Redesigning a minibinder against coatomer subunit zeta

The target was coatomer subunit zeta from Microsporidia: MLEILDIDGLLILDTNYNRIYGRTYTSNSLELSTLKGIKEFPAVTKDHIVLQKVLNDTIVVFYGSKEANEVFLNHMLNVFCSALAQLFKGEVSLQLVDEKYDYMVLMIEYFVYEGMFRAENAEDVVAKVPKRNFEDLKGMPIPKGFSSIFKKVKIFK

The starting minibinder was: RIPFAELTDKEKNLLSVFLRALRSASRSGDEESINEIMENFEEFLKMNGLEFAPELVEFLREQLQ

Modelled complex:
Amino acid sequence: MLEILDIDGLLILDTNYNRIYGRTYTSNSLELSTLKGIKEFPAVTKDHIVLQKVLNDTIVVFYGSKEANEVFLNHMLNVFCSALAQLFKGEVSLQLVDEKYDYMVLMIEYFVYEGMFRAENAEDVVAKVPKRNFEDLKGMPIPKGFSSIFKKVKIFK
Amino acid sequence: RIPFAELTDKEKNLLSVFLRALRSASRSGDEESINEIMENFEEFLKMNGLEFAPELVEFLREQLQ
Repeated sequence: MLEILDIDGLLILDTNYNRIYGRTYTSNSLELSTLKGIKEFPAVTKDHIVLQKVLNDTIVVFYGSKEANEVFLNHMLNVFCSALAQLFKGEVSLQLVDEKYDYMVLMIEYFVYEGMFRAENAEDVVAKVPKRNFEDLKGMPIPKGFSSIFKKVKIFK
Repeated sequence: RIPFAELTDKEKNLLSVFLRALRSASRSGDEESINEIMENFEEFLKMNGLEFAPELVEFLREQLQ
């Protein structure tokens, strides 16, 4: 029996299908041009099963191989969207994706590892995401220019 | 790929800081700031002797389009 990945990749998009974030677990990623051609979901393309969920102004796409378990993939898409809402402590939106981008990226790495779902439910995966804690960084040697660079991009506002 | 269970809290907090900086610079299209942020991240890892440095650099680089 061949070992099939649970998921081949995921995308976070705005409503114009501009990519905000993407993660691929195989060499054969879903092209945005192919995605934009899909009129109904779930969809089957040449290479993938494609699922989509629209959350306010944000689009979440999960895609897997044609041999993947579509029912499980859809279940986990729903768990993921619930996890995002819990992580953001509110309705998912592009504003929150932007403000909590680091939390989202880190959560995804606990949610999926090498194409296999690691989360059992939304609450457990959200609990694993470290809260921002600058005390852990206190006393570390810092490069010259660190403060100037990061003030310029306003990461501590 | 990096197994995130093997990262320390310090490494995760560093990634958090730099992910926010990269997102901010990327949104504004500020390529100079993106390059400076990546150079700063590499130096930060080097100065602190962090074991997974090449993998963390590659992870951050993958977040850029």

All structures and binding outcomes here were computed, not measured.

The first variant, F18L/E36Q/N40S, was predicted to bind more weakly than the starting design. The binder's Phe18, on helix 1, had rested against the target's Phe146 and Phe150, while Glu36 and Asn40 on helix 2 met the target's Ile149. Leu18 and Gln36 made no lasting contact, and Ser40 touched only Phe146. Uncovering this hydrophobic patch probably explained the loss, though no single swap could be blamed.

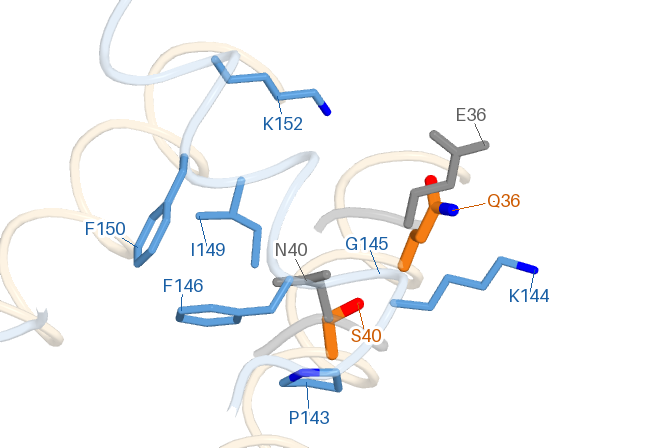
N40S and E36Q near the target's Pro143, Phe146 and Ile149, with old side chains in gray, new ones in orange and target residues in blue. In every panel, a dashed line is a polar contact in that particular model; the text counts only contacts that most of the models share.

With N13Y/S16K, the modelled interface also deteriorated. The binder's Asn13 had hydrogen-bonded to the target's Asp136 and Asn133 backbone, and Ser16 to the target's Asp102. The larger replacements found other partners on the target, tyrosine bonding to the Phe134 backbone and lysine to Tyr103. Apparently these did not make up for what the short polar side chains had provided.

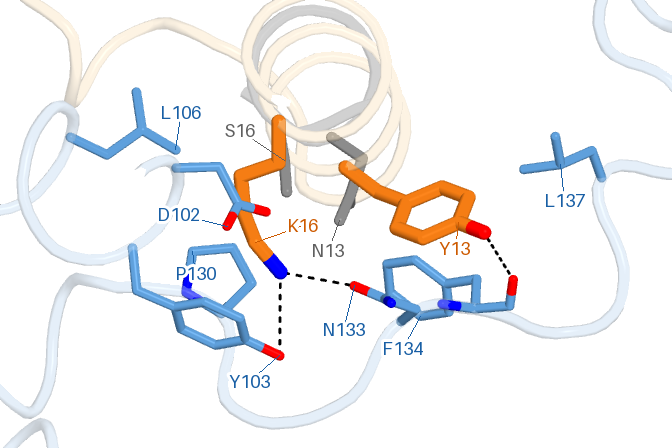
N13Y and S16K among the target's Asp102, Tyr103, Asn133 and Phe134.

F18L/S24I brought a predicted loss. Leucine at binder position 18 still reached the target's Phe146 but not Phe150. Isoleucine at 24 lay against the target's Lys152 and Val153, but had no hydroxyl to keep the serine's hydrogen bond to the Val153 backbone. Either the missing ring or the missing bond could have been responsible.

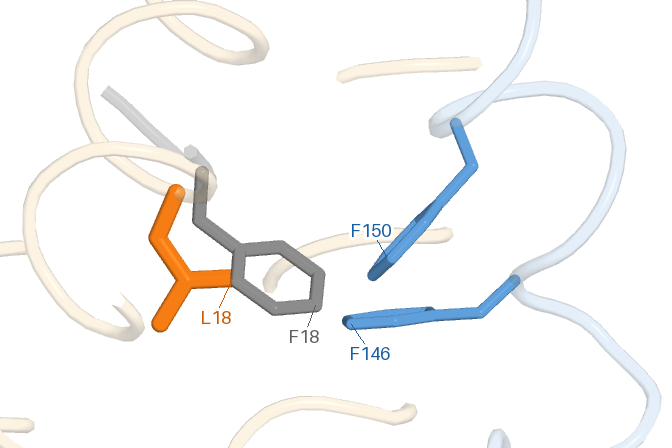
F18L beside the target's Phe146 and Phe150.

E36D/M47L left predicted binding about the same, so the starting design remained the current lead. The binder's Leu47 covered the target's Pro141, Ile142 and Pro143 just as methionine had, while the shorter Asp36 only grazed the target's Ile149. Both helix 2 positions seemed to tolerate a conservative swap.

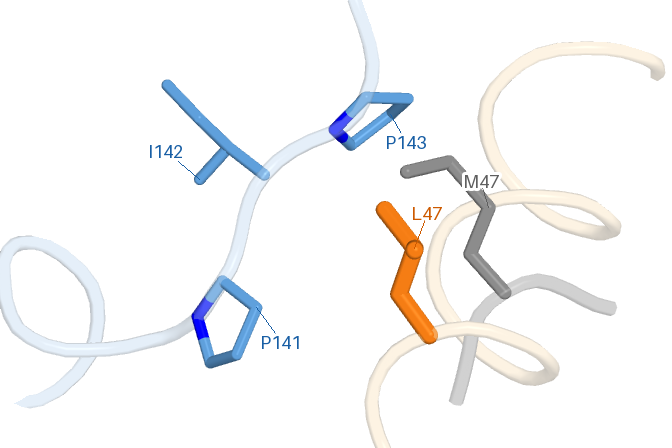
M47L against the target's Pro141, Ile142 and Pro143.

Predicted binding was much weaker for I2L/F4Q/E43D. The variant could not be placed reliably on the target, leaving only the old contacts to reason from. The binder's Phe4 had sat against the target's Leu106 and Glu109, and Glu43 against the target's Pro143, whereas Ile2 had hardly participated. Replacing an aromatic anchor with polar glutamine was a plausible cause, but it was not tested alone.

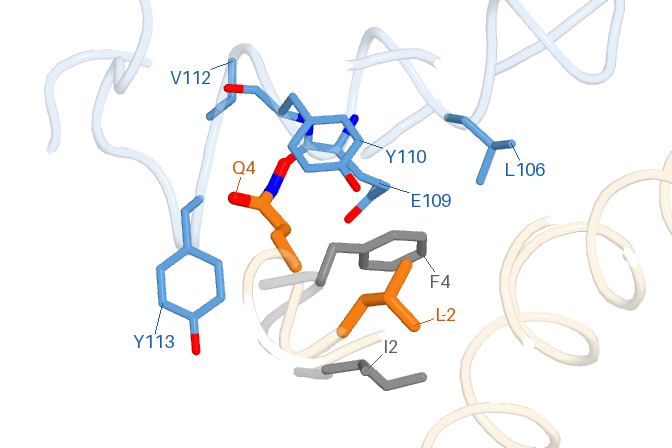
F4Q and I2L with the target's Leu106, Glu109 and Tyr113.

E36M/F59Y was predicted to bind more weakly. On binder helix 3, Tyr59 kept the phenylalanine's contacts with the target's Val105 and Glu109, added a hydrogen bond to Glu109 and reached the target's Arg23. Methionine at 36 still met the target's Ile149. The contacts did not explain this loss.

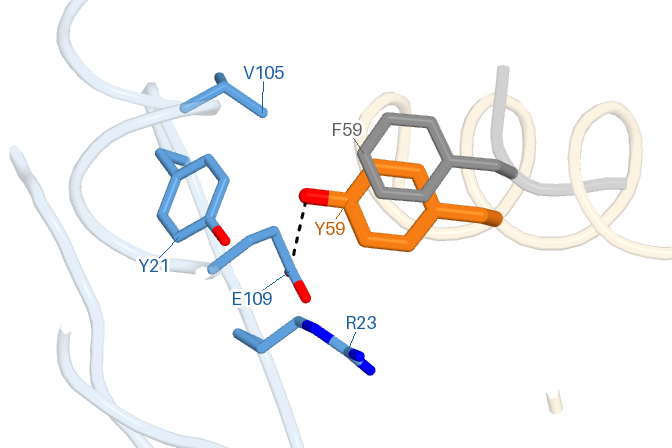
F59Y near the target's Arg23, Val105 and Glu109.

P3D/F44M gave a large predicted gain and became the current lead. In the binder's N-terminal loop, Pro3 had only brushed the target's Tyr113; aspartate settled against that ring and formed a salt bridge with the target's Arg118. The binder's Met44 kept the target's Met140, Pro143 and Phe146 but let go of Ile142. The new charge pair was the more obvious explanation, although a flexible methionine may also have fitted better.

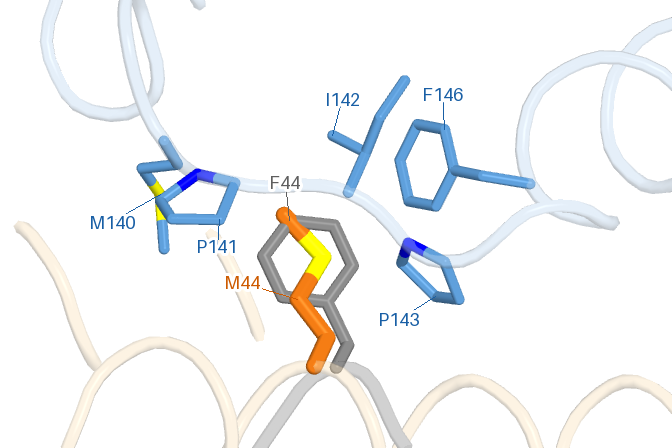
F44M beside the target's Met140, Ile142, Pro143 and Phe146.

Adding A21L/R23H/R27K made no appreciable difference to predicted binding, and the variant was set aside. The binder's Leu21 extended beyond the target's Phe150 to Ile149, Val153 and Ile155. At the target's Asp98, His23 replaced a salt bridge with a hydrogen bond, while Lys27 preserved the charge pairing of Arg27. The swaps may have been individually neutral or may have offset one another.

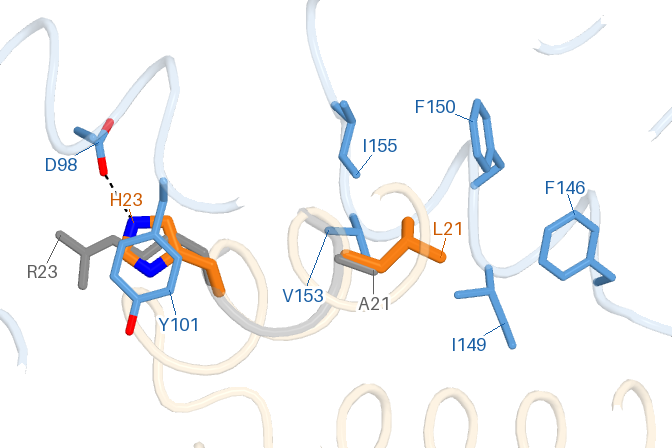
A21L and R23H with the target's Asp98, Tyr101, Phe150 and Val153.

The modelled interface deteriorated with A5E/S24E. The binder's Glu5 gained a salt bridge to the target's Lys128, but Glu24 lost the serine's hydrogen bond to the target's Val153 backbone. Since isoleucine had forfeited the same bond in another weaker variant, position 24 was the likelier culprit. A small hydroxyl can approach a backbone in ways that larger groups cannot.

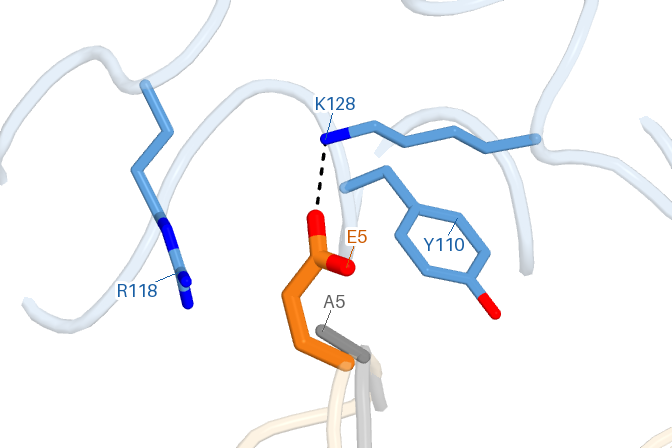
A5E near the target's Tyr110, Arg118 and Lys128.

F4M/A5L/S24G produced a large predicted loss, and the binder shifted on the target. Its Phe4 had engaged the target's Leu106 and Glu109, with a backbone hydrogen bond to Tyr110; methionine ended up at the target's Leu137 instead. Neither Leu5 nor Gly24 held a stable contact. Loosening the loop and the far end of helix 1 together may have removed what kept the binder in register.

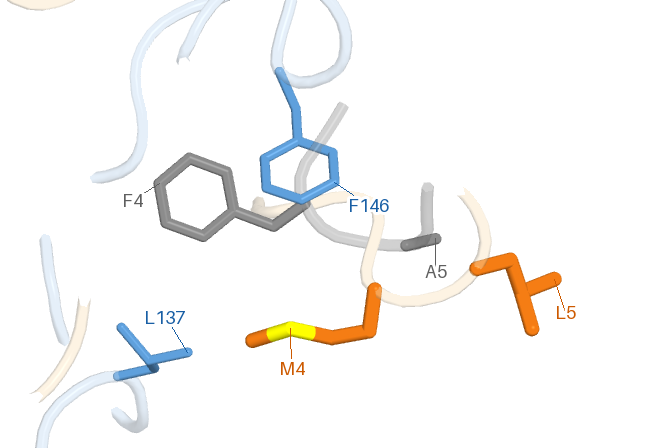
F4M and A5L near the target's Leu137 and Phe146, with the old binder superimposed on the new pose.

R23H/N40F was predicted to bind more tightly, and both swaps were carried forward. The binder's Asn40 had touched the target's Pro143 and Ile149, whereas phenylalanine also spread across Ile142, Phe146, Phe150 and Val153, a greasy surface well suited to an aromatic ring. His23 again hydrogen-bonded to the target's Asp98 and lay against Tyr101. Because R23H had already appeared in a neutral variant, Phe40 seemed the likelier source of the gain.

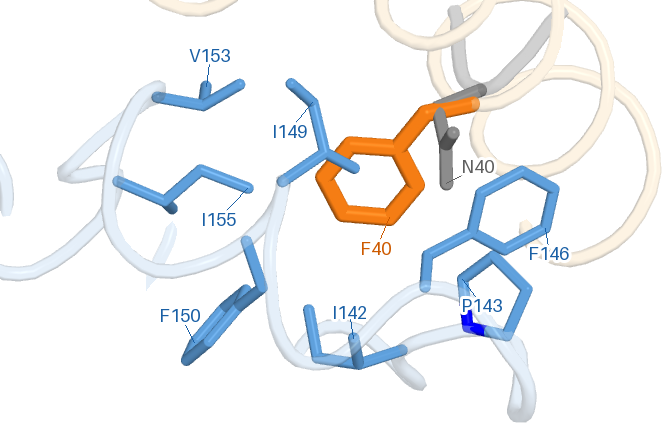
N40F among the target's Ile142, Pro143, Phe146, Ile149 and Phe150.

With R1S/V17L/Q63L the modelled interface improved, making this the current lead. The binder's Ser1 hydrogen-bonded to the target's Glu114, which arginine had only skimmed. Leu17 retained valine's contacts with the target's Phe134, Val153 and Ile155 and added Leu137. Leu63 exchanged a hydrogen bond to the target's Tyr21 for packing against that ring, and its backbone bonded to the target's Arg19. Any of these could have contributed.

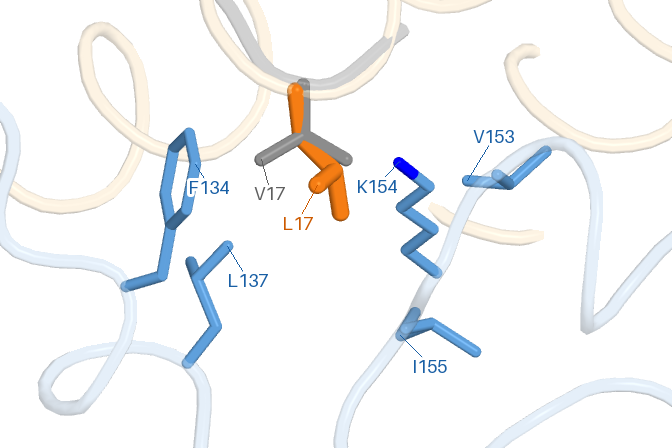
V17L with the target's Phe134, Leu137, Val153 and Ile155.

F4L/N13R/F40G weakened predicted binding. The binder's Leu4 no longer reached the target's Leu106, and Gly40 gave up nearly all of the ring's hydrophobic packing. Arg13 made a salt bridge with the target's Asp136, but its backbone partner on the target changed from Asn133 to Lys131. The new charge pair apparently could not compensate for removing both aromatic rings, and may not have helped at all.

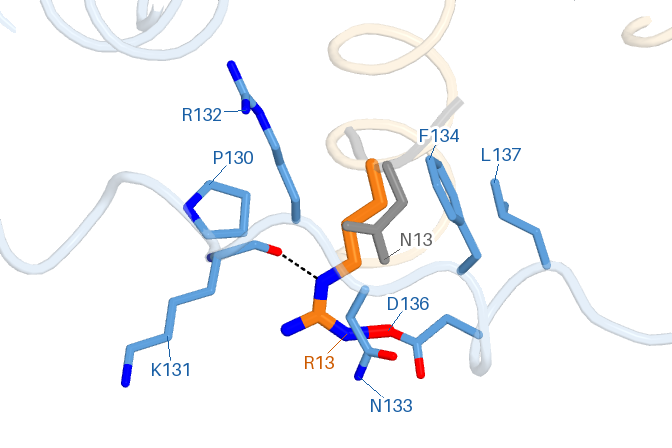
N13R beside the target's Lys131, Asn133 and Asp136.

Predicted binding was stronger with A5E/L14I/A21L, which became the current lead. The binder's Glu5 again paired with the target's Lys128, and position 14 moved from the target's Leu137 to Met140. Where alanine had met only the target's Val153, Leu21 also reached Phe146, Ile149, Phe150 and Ile155. A5E and A21L had each appeared before without a gain, so their value probably depended on the accompanying residues, unless L14I supplied the improvement.

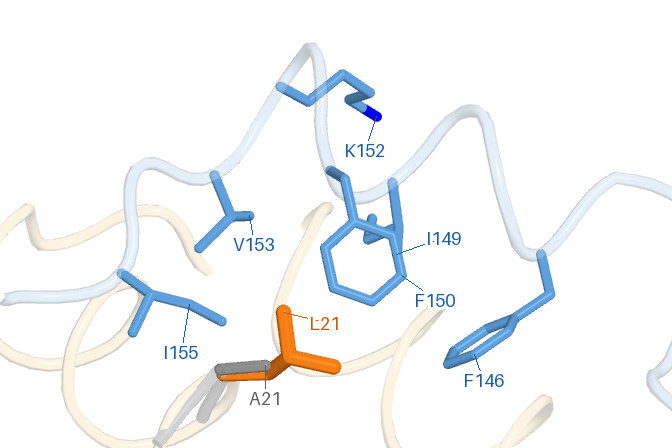
A21L among the target's Phe146, Ile149, Phe150, Val153 and Ile155.

D3G/K12L/L17V resulted in a predicted loss. Glycine at binder position 3 abolished the salt bridge to the target's Arg118, and Leu12 stayed on the target's Pro130 but lost lysine's hydrogen bond to Tyr110. Val17 contacted the target's Phe134 and Leu137, whereas leucine in the current lead faced Phe146 and Phe150. The result fitted a useful role for Asp3 and Leu17 without isolating either.

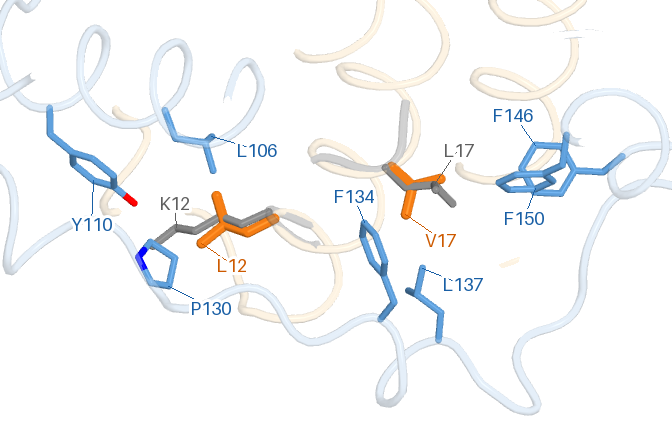
L17V and K12L near the target's Tyr110, Pro130, Phe134 and Phe146.

N13K/F40G was predicted to bind more weakly. The binder's Lys13 formed a salt bridge with the target's Asp136 but lost asparagine's contacts with Asn133 and Leu137. Gly40 largely vacated the target's Pro143, Gly145 and Phe146. As with arginine, a long cation at 13 failed to offset the missing ring at 40, though the two effects could not be separated.

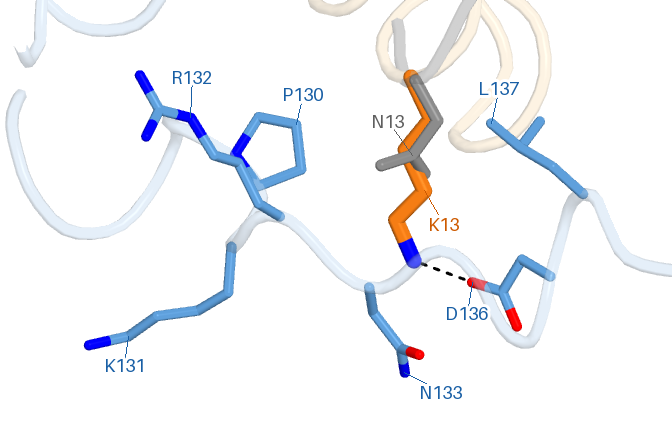
N13K beside the target's Asn133, Asp136 and Leu137.

The best design overall was the one completed by A5E/L14I/A21L, carrying R1S/P3D/A5E/L14I/V17L/A21L/R23H/N40F/F44M/Q63L. It was predicted to bind much more tightly than the starting design, with a confidently modelled interface.

Its sequence was: SIDFEELTDKEKNILSLFLRLLHSASRSGDEESINEIMEFFEEMLKMNGLEFAPELVEFLRELLQ

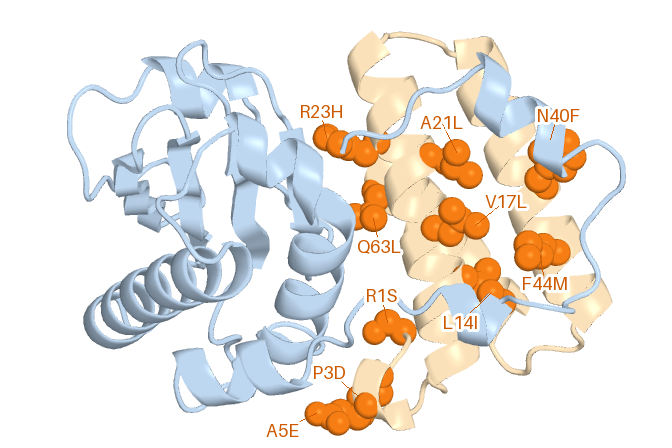
The final complex, with the target in pale blue, the binder in pale orange and side chains that differ from the start as orange spheres.

Taken together, the predictions favored generous hydrophobic cover of the target's stretch from Met140 to Ile155, especially around Phe146 and Phe150. The binder supplied it through Leu17, Phe18 and Leu21 on helix 1 and Phe40, Met44 and Met47 on helix 2, with leucine apparently acceptable at 47. In the binder's N-terminal loop, they favored an aromatic Phe4 against the target's Leu106 and Glu109, flanked by acidic residues at 3 and 5 facing the target's Arg118 and Lys128.

Along binder helix 1, the predictions also favored short hydrogen-bonding side chains: Asn13 for the target's Asn133 and Asp136, Ser16 for its Asp102, and Ser24 for its backbone around Val153 to Phe156. The target's Asp98 accepted arginine or histidine at binder position 23 and arginine or lysine at 27. The swaps to avoid, all judged in combination with others, were those that removed the rings at 4, 18 or 40, lengthened 13 or 16, replaced Ser24, or stripped the polar groups from 3 and 12. An added salt bridge or hydrogen bond did not by itself guarantee a predicted gain.